Designing a nanobody against pyridoxamine 5'-phosphate oxidase from Prauserella

This site mixes charges of both signs with greasy patches and exposed backbone. A binder has to cover the nonpolar surface while finding partners for the polar groups it takes out of water. Every structure and outcome here is a computer prediction, with no experiment behind it.

Target sequence, possibly one domain of the enzyme: MSDADIRRIDELSTSAALRLLGTVSFGRVAFTLHALPAIRPATHVLDEGDVIIRSHSGSELNSAVGQIVAYEAGVISPEDHLGWSVSVTGKAELVSGSAAERCELLLRPWSGLRPGALIRIPPEFVSGYALRNGTP

Starting nanobody: QVQLVESGGGLVQVGGSLRLSCVVSGSDFRNSWVGWYRQAPGKRREMVADILPDEPPSYAGSVKGRFTISRDNAKKTSYLQMNNVKPEDTGVYYCRLFGARFYWGQGTQVTVSS

Predicted complex (target, then binder):
Amino acid sequence: MSDADIRRIDELSTSAALRLLGTVSFGRVAFTLHALPAIRPATHVLDEGDVIIRSHSGSELNSAVGQIVAYEAGVISPEDHLGWSVSVTGKAELVSGSAAERCELLLRPWSGLRPGALIRIPPEFVSGYALRNGTP
Amino acid sequence: QVQLVESGGGLVQVGGSLRLSCVVSGSDFRNSWVGWYRQAPGKRREMVADILPDEPPSYAGSVKGRFTISRDNAKKTSYLQMNNVKPEDTGVYYCRLFGARFYWGQGTQVTVSS
């Protein structure tokens, strides 16, 4: 098969998944908004194993606090569709105190927008997948 | 700007050994997924070996037991140790980085002579 390299999807260990997640700074969060599933872009950092995202002037993301949410980031090559995807699921919590000050310094500011809340997503469940070549 | 430069290719006798290097600049190498691929003339590029963060290496069946992939995070370098080489190992060897973006090196030629 042409470009018919046999492809496979391998599950990643939690450690590999979190390391890959740390190589990017942008993803999307899935949460419930007005009783419907919603997906919004967000920037992130990893802080002591937790995913920290920034809410912006779009206050919709603030409603995710207290919910079980999923945060996904990944990279799929348009050339050959190989790559990876990592999803972290956990209960979203506001970041407060000195942790908020630390994480403010870690996240890149958005020019021209008022920064919103910092939201922590502990990795209560991590799933990661590598889309890689398969060999018989 | 991320760049990958392969080196260490050349002529090697059947049964011999070579060590290929891939030096990476401008990236978060230590947390990246690194792979080695090869392409013989008239054939598709095929996977040889790869190594994910914090996982054991994976190998194509045709090279398992003969080749070893490794990485040195301080030098931002991946190595492919090729032992007991065979004529079918002839080709251009490329490294690839799977991080925030996908990058290929320019390739290094390995020619196995009888």

Numbering runs sequentially along each chain, without an antibody scheme. Swaps are always in the binder. Each design is built on and compared with the working design, the best so far, which is initially the starting nanobody.

Q: What does D28N+S58Q, in CDR1 and CDR2, do?

A: The pair is predicted to be helpful and enters the working design. Both original residues only graze the target. The binder's N28 now hydrogen-bonds to target G22's backbone and rests on T23. Its Q58 hydrogen-bonds to target R8 and the N133 backbone, and lies against R132 and T135. Both amides find partners, so neither can take sole credit.

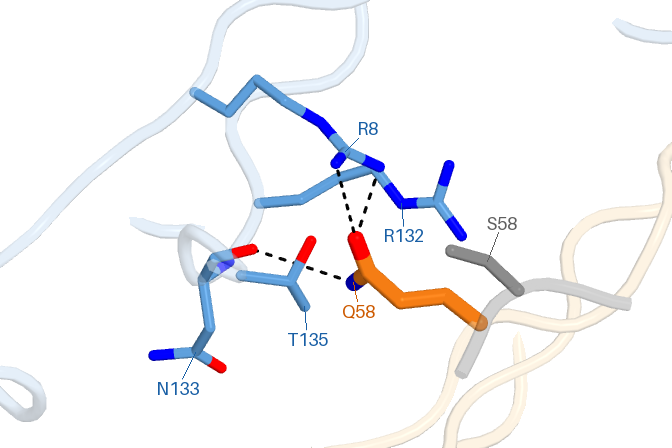
S58Q near target R8, R132, N133 and T135, with the old side chain gray, the new one orange and target residues blue. Only one of the repeated predictions is pictured each time, with dashes for its possible hydrogen bonds; the text counts only contacts that most of the models share.

Q: How does D50S, in CDR2, fare?

A: It is predicted to be very harmful and is dropped. The binder's D50 forms a salt bridge with target R132, which neutral serine cannot do. The variant cannot be placed reliably on the target, suggesting that this charge pair anchors the complex.

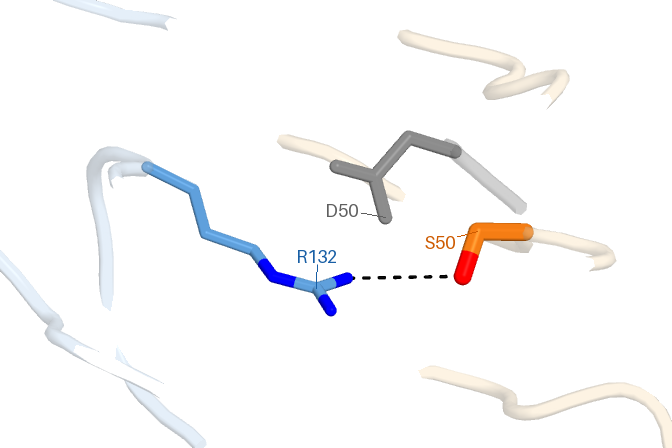
D50S beside target R132.

Q: What follows from P53A+E55P in CDR2?

A: The combination is predicted to be harmful and is set aside. The binder's P53 sits against target R19 and L20, while its E55 hydrogen-bonds to target S13. Both replacements make only glancing contact. Alanine offers less surface and rigidity, and proline lacks glutamate's carboxylate, so either could be responsible.

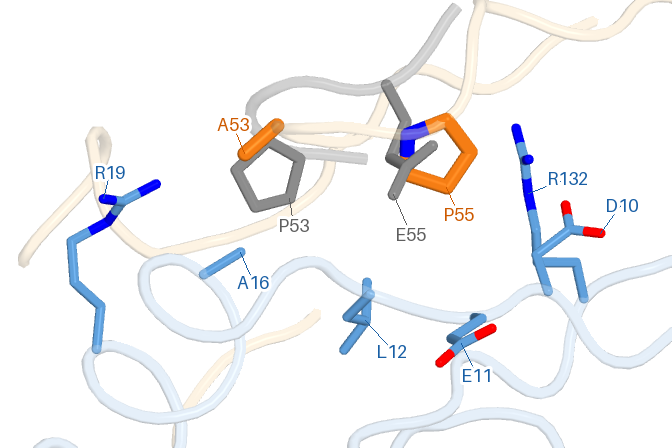
P53A+E55P near target L12, A16, R19 and R132, with the old binder laid onto the new pose.

Q: And D50T?

A: This swap is predicted to be very harmful, so aspartate stays. Threonine only brushes target R132, and the binder's L52 also loses its contact with that arginine. Together with D50S, this suggests that a small hydroxyl side chain cannot stand in for the negative charge.

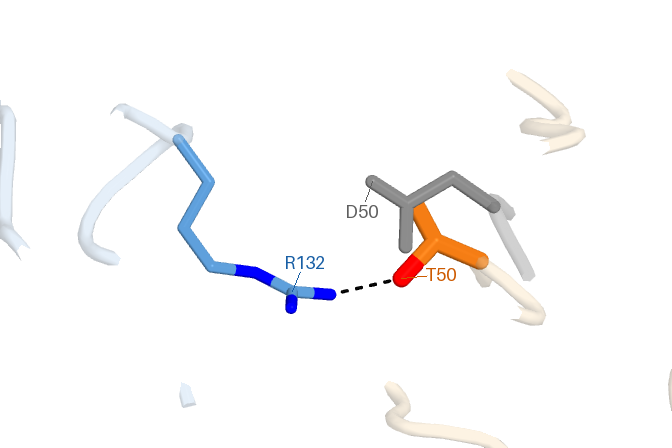
D50T beside target R132.

Q: What about N31Q+D54G+E55N, across CDR1 and CDR2?

A: Predicted to be severely harmful, the set is discarded. The binder's N31 hydrogen-bonds to target R19, its D54 forms a salt bridge with R19 and a hydrogen bond with S15, and its E55 bonds to target S13. All three replacements merely skim the surface. Stripping polar partners from this region probably explains the loss, though the shares are unknown.

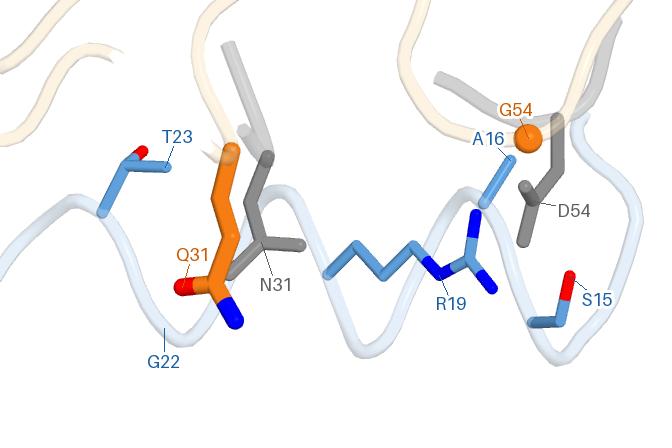
N31Q and D54G near target S15, A16, R19, G22 and T23.

Q: How does R30E+P56N+Q58S, in the same loops, compare?

A: These swaps are predicted to be helpful and are carried forward. R30E removes a positive charge near target R19, plausibly easing repulsion, although E30 bonds to R19 through its backbone. The binder's N56 gains a backbone hydrogen bond to target R132. The restored S58 bonds to target R8 and the backbones of N133 and T135, and binder Y59 pairs backbone to backbone with T135. No swap is isolated, but glutamine at 58 is evidently dispensable in this setting.

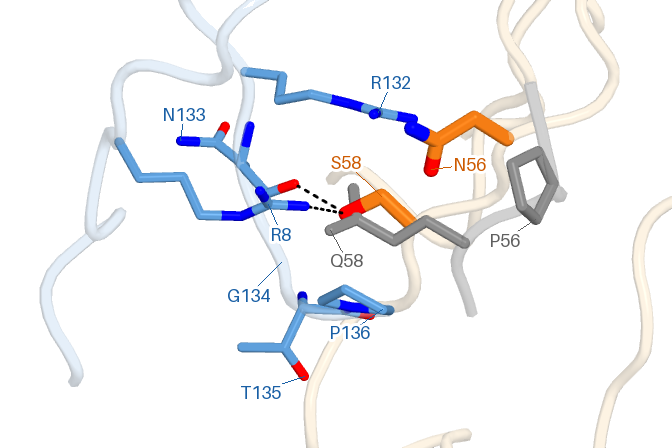
Q58S and P56N near target R8, R132, N133 and T135.

Q: What happens with D54A, in CDR2?

A: On its own it is predicted to be harmful, and it is not kept. The binder's D54 now hydrogen-bonds to target S13 and touches A16, whereas alanine leans on R19. Binder E55 takes over bonding to S13, but N56 and S58 lose hydrogen bonds to the target's C-terminal stretch. The aspartate may help position the whole loop.

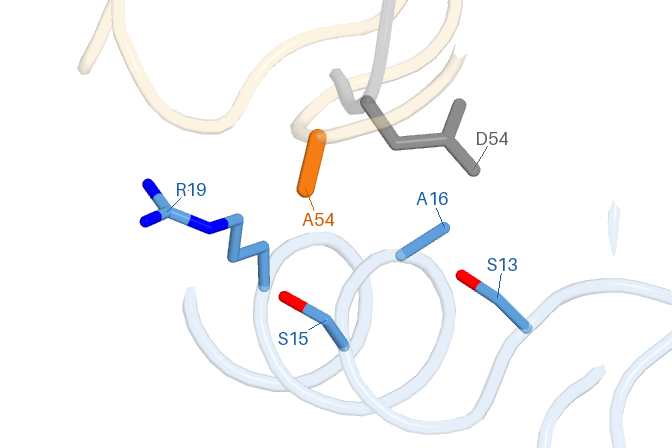
D54A near target S13, S15, A16 and R19.

Q: What is the effect of N56G+R96I, in CDR2 and CDR3?

A: The prediction is that they are harmful, so both are left out. The binder loses N56's backbone bond to target R132 and R96's salt bridge with target D80. Neither replacement holds a lasting contact, and the pose shifts. Isoleucine cannot pair with an acid, and glycine may loosen CDR2, so either could contribute.

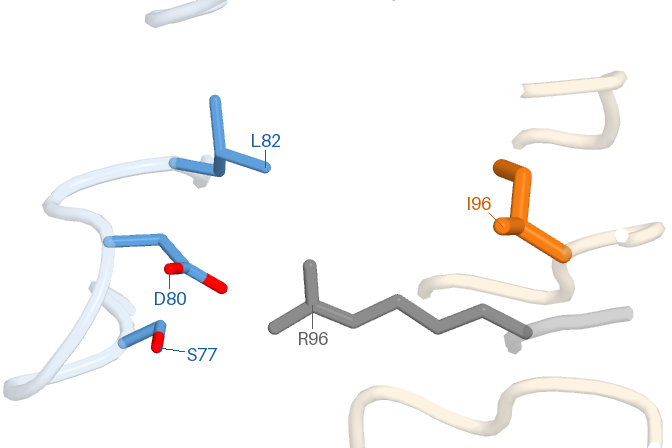
R96I near target S77, D80 and L82.

Q: Where does S32N+D54S+Y59F, in CDR1 and CDR2, lead?

A: This design is predicted to be harmful and goes no further. The binder's N32 settles against target T23, and F59 preserves the backbone pairing with target T135. Serine at 54, however, loses aspartate's bond to target S13 and its close contact with A16. Given D54A, that swap is the likeliest cause.

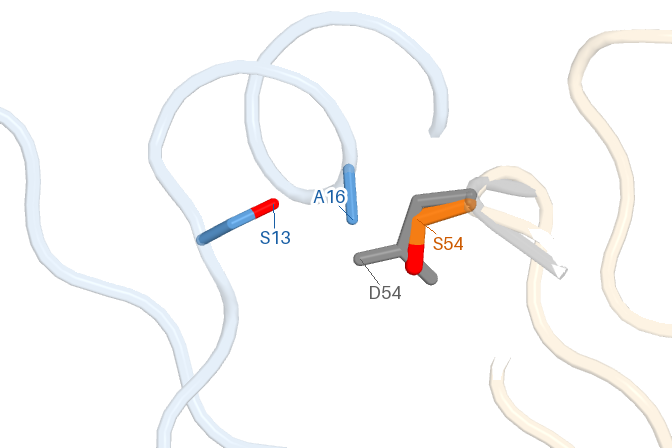
D54S near target S13 and A16.

Q: How about P53N+Y59F, both in CDR2?

A: A strongly harmful effect is predicted, and the working design stands. F59 again keeps its backbone bond to target T135. Asparagine at 53 gives up proline's snug fit against target R19 and L20, and binder L52 loses target L12. The missing proline is the more plausible culprit.

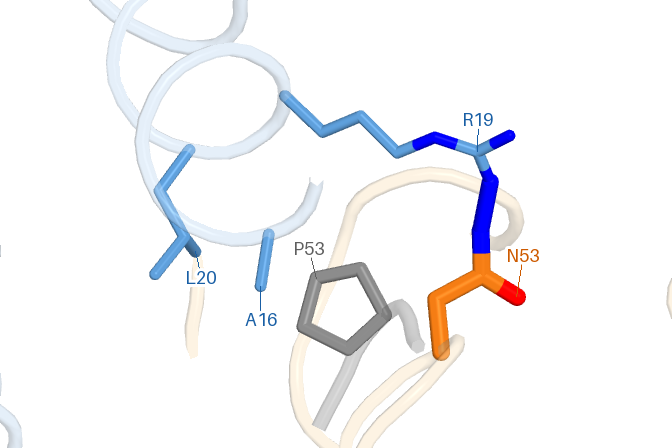
P53N near target A16, R19 and L20.

Q: What does W33L do in CDR1?

A: Leucine is predicted to be helpful and joins the working design. It retains tryptophan's contacts with target G83 and W84 but leaves R132. Elsewhere, binder Y37 gains a hydrogen bond to target D80, M47 meets target L82, and N56's side chain bonds to target R132, while binder D54 loses S13 and A16. The smaller hydrophobe may let the surfaces settle together better.

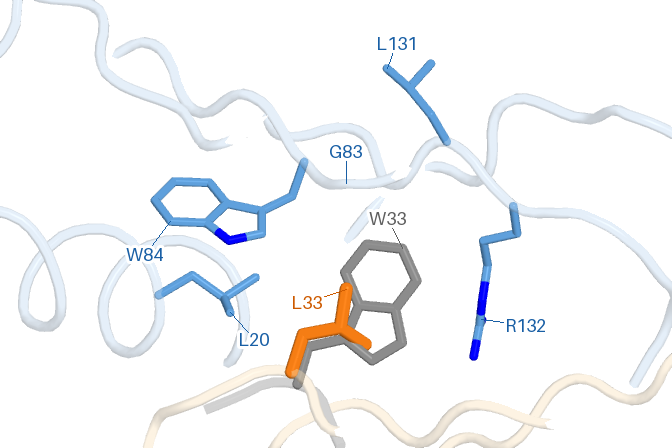
W33L near target L20, G83, W84 and R132.

Q: What comes of E30G+G99F, in CDR1 and CDR3?

A: The pair is predicted to be very harmful and is rejected. Glycine at 30 keeps the backbone bond to target R19. The binder's G99 lies loosely beside target V24 and V75, whereas F99 touches T23, and binder M47 loses target L82. These contacts do not explain so large a drop. Crowding by the ring and loss of the negative charge are both possibilities.

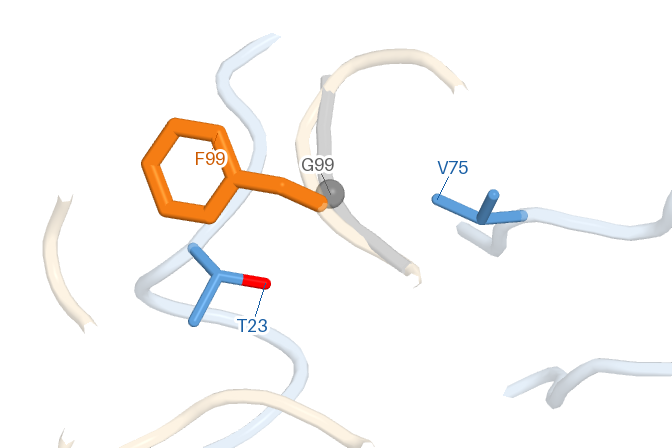
G99F near target T23 and V75.

Q: How does P53Q, in CDR2, turn out?

A: This single swap is predicted to be very harmful, so proline remains. Glutamine touches target A16 and R19 and bonds to A16's backbone, but loses L20 and the backbone bond to R19. The binder's Y37, M47 and L52 also lose contacts. Alanine, asparagine and glutamine all miss target L20, suggesting that proline's compact ring fits this spot and shapes the loop.

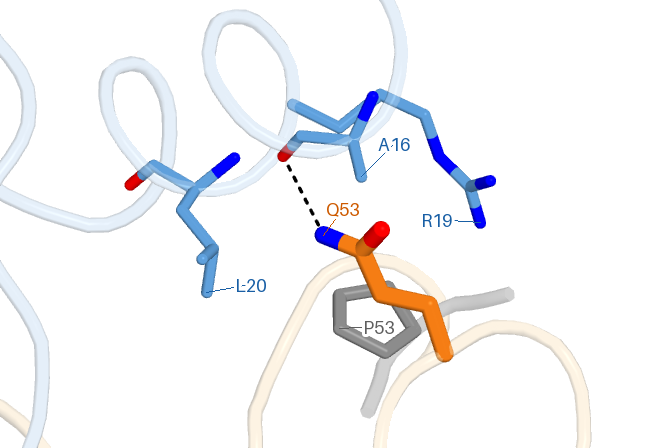
P53Q near target A16, R19 and L20.

Q: What does R101E change in CDR3?

A: It is predicted to be harmless, with no real gain, and is not adopted. Neither residue stays in contact with the target, which is probably why reversing the charge matters so little.

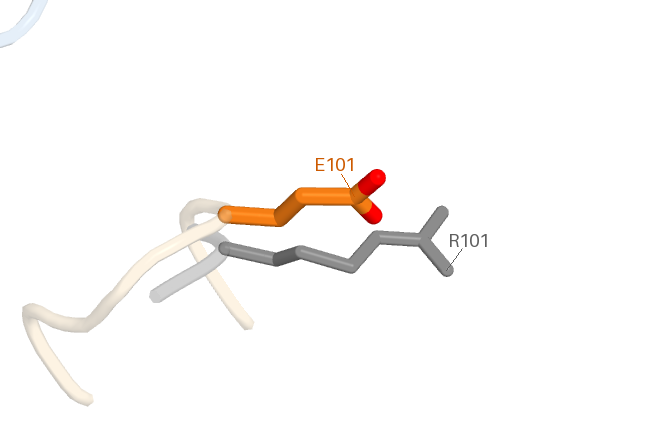
R101E, with no target residue close enough to be drawn.

Q: And S58G+Y59F, in CDR2?

A: Together they are predicted to be harmless, and the working design is unchanged. The binder loses S58's hold on target R132 and N133, and Y59's on T135 and P136. Possibly in compensation, binder M47's backbone bonds to target N133, and D54 regains target S13 and A16.

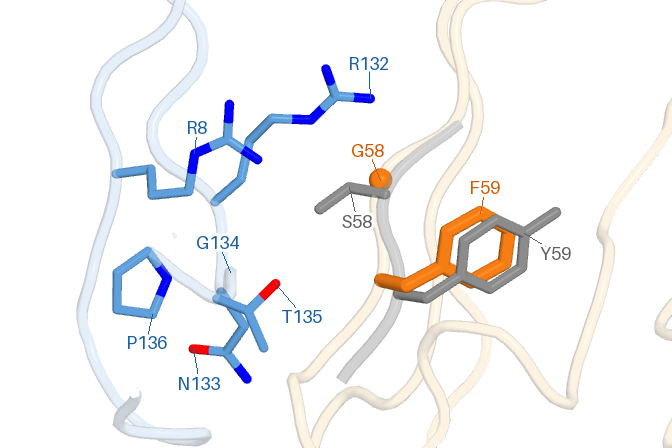
S58G+Y59F near target R132, N133, T135 and P136.

The best design overall carries D28N+R30E+W33L+P56N. It is predicted to be far better than the start, with moderate confidence in its modelled interface.

Final nanobody: QVQLVESGGGLVQVGGSLRLSCVVSGSNFENSLVGWYRQAPGKRREMVADILPDENPSYAGSVKGRFTISRDNAKKTSYLQMNNVKPEDTGVYYCRLFGARFYWGQGTQVTVSS

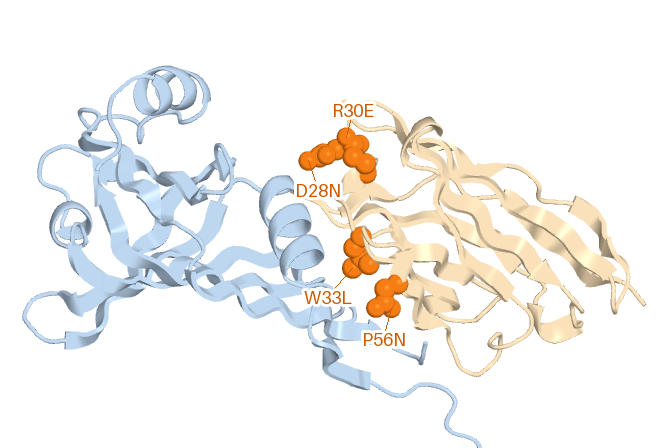
The final complex, with the target pale blue, the binder pale orange and side chains that differ from the start as orange spheres.

The predictions favor a binder with aspartate at 50 to pair with target R132, proline at 53 against target R19 and L20, and leucine over tryptophan at 33 against target G83 and W84. Aspartate is also favored at 54, although its contacts vary. With less certainty, they support polar partners at binder positions 31, 56 and 96, and an acid over a base at 30. The binder's M47, L52, F98 and F102 supply hydrophobic contact but are never varied. Positions 58, 59 and 101 look more tolerant. The predictions argue against neutralizing D50, replacing P53 or shrinking D54, and for caution about bulk at 99.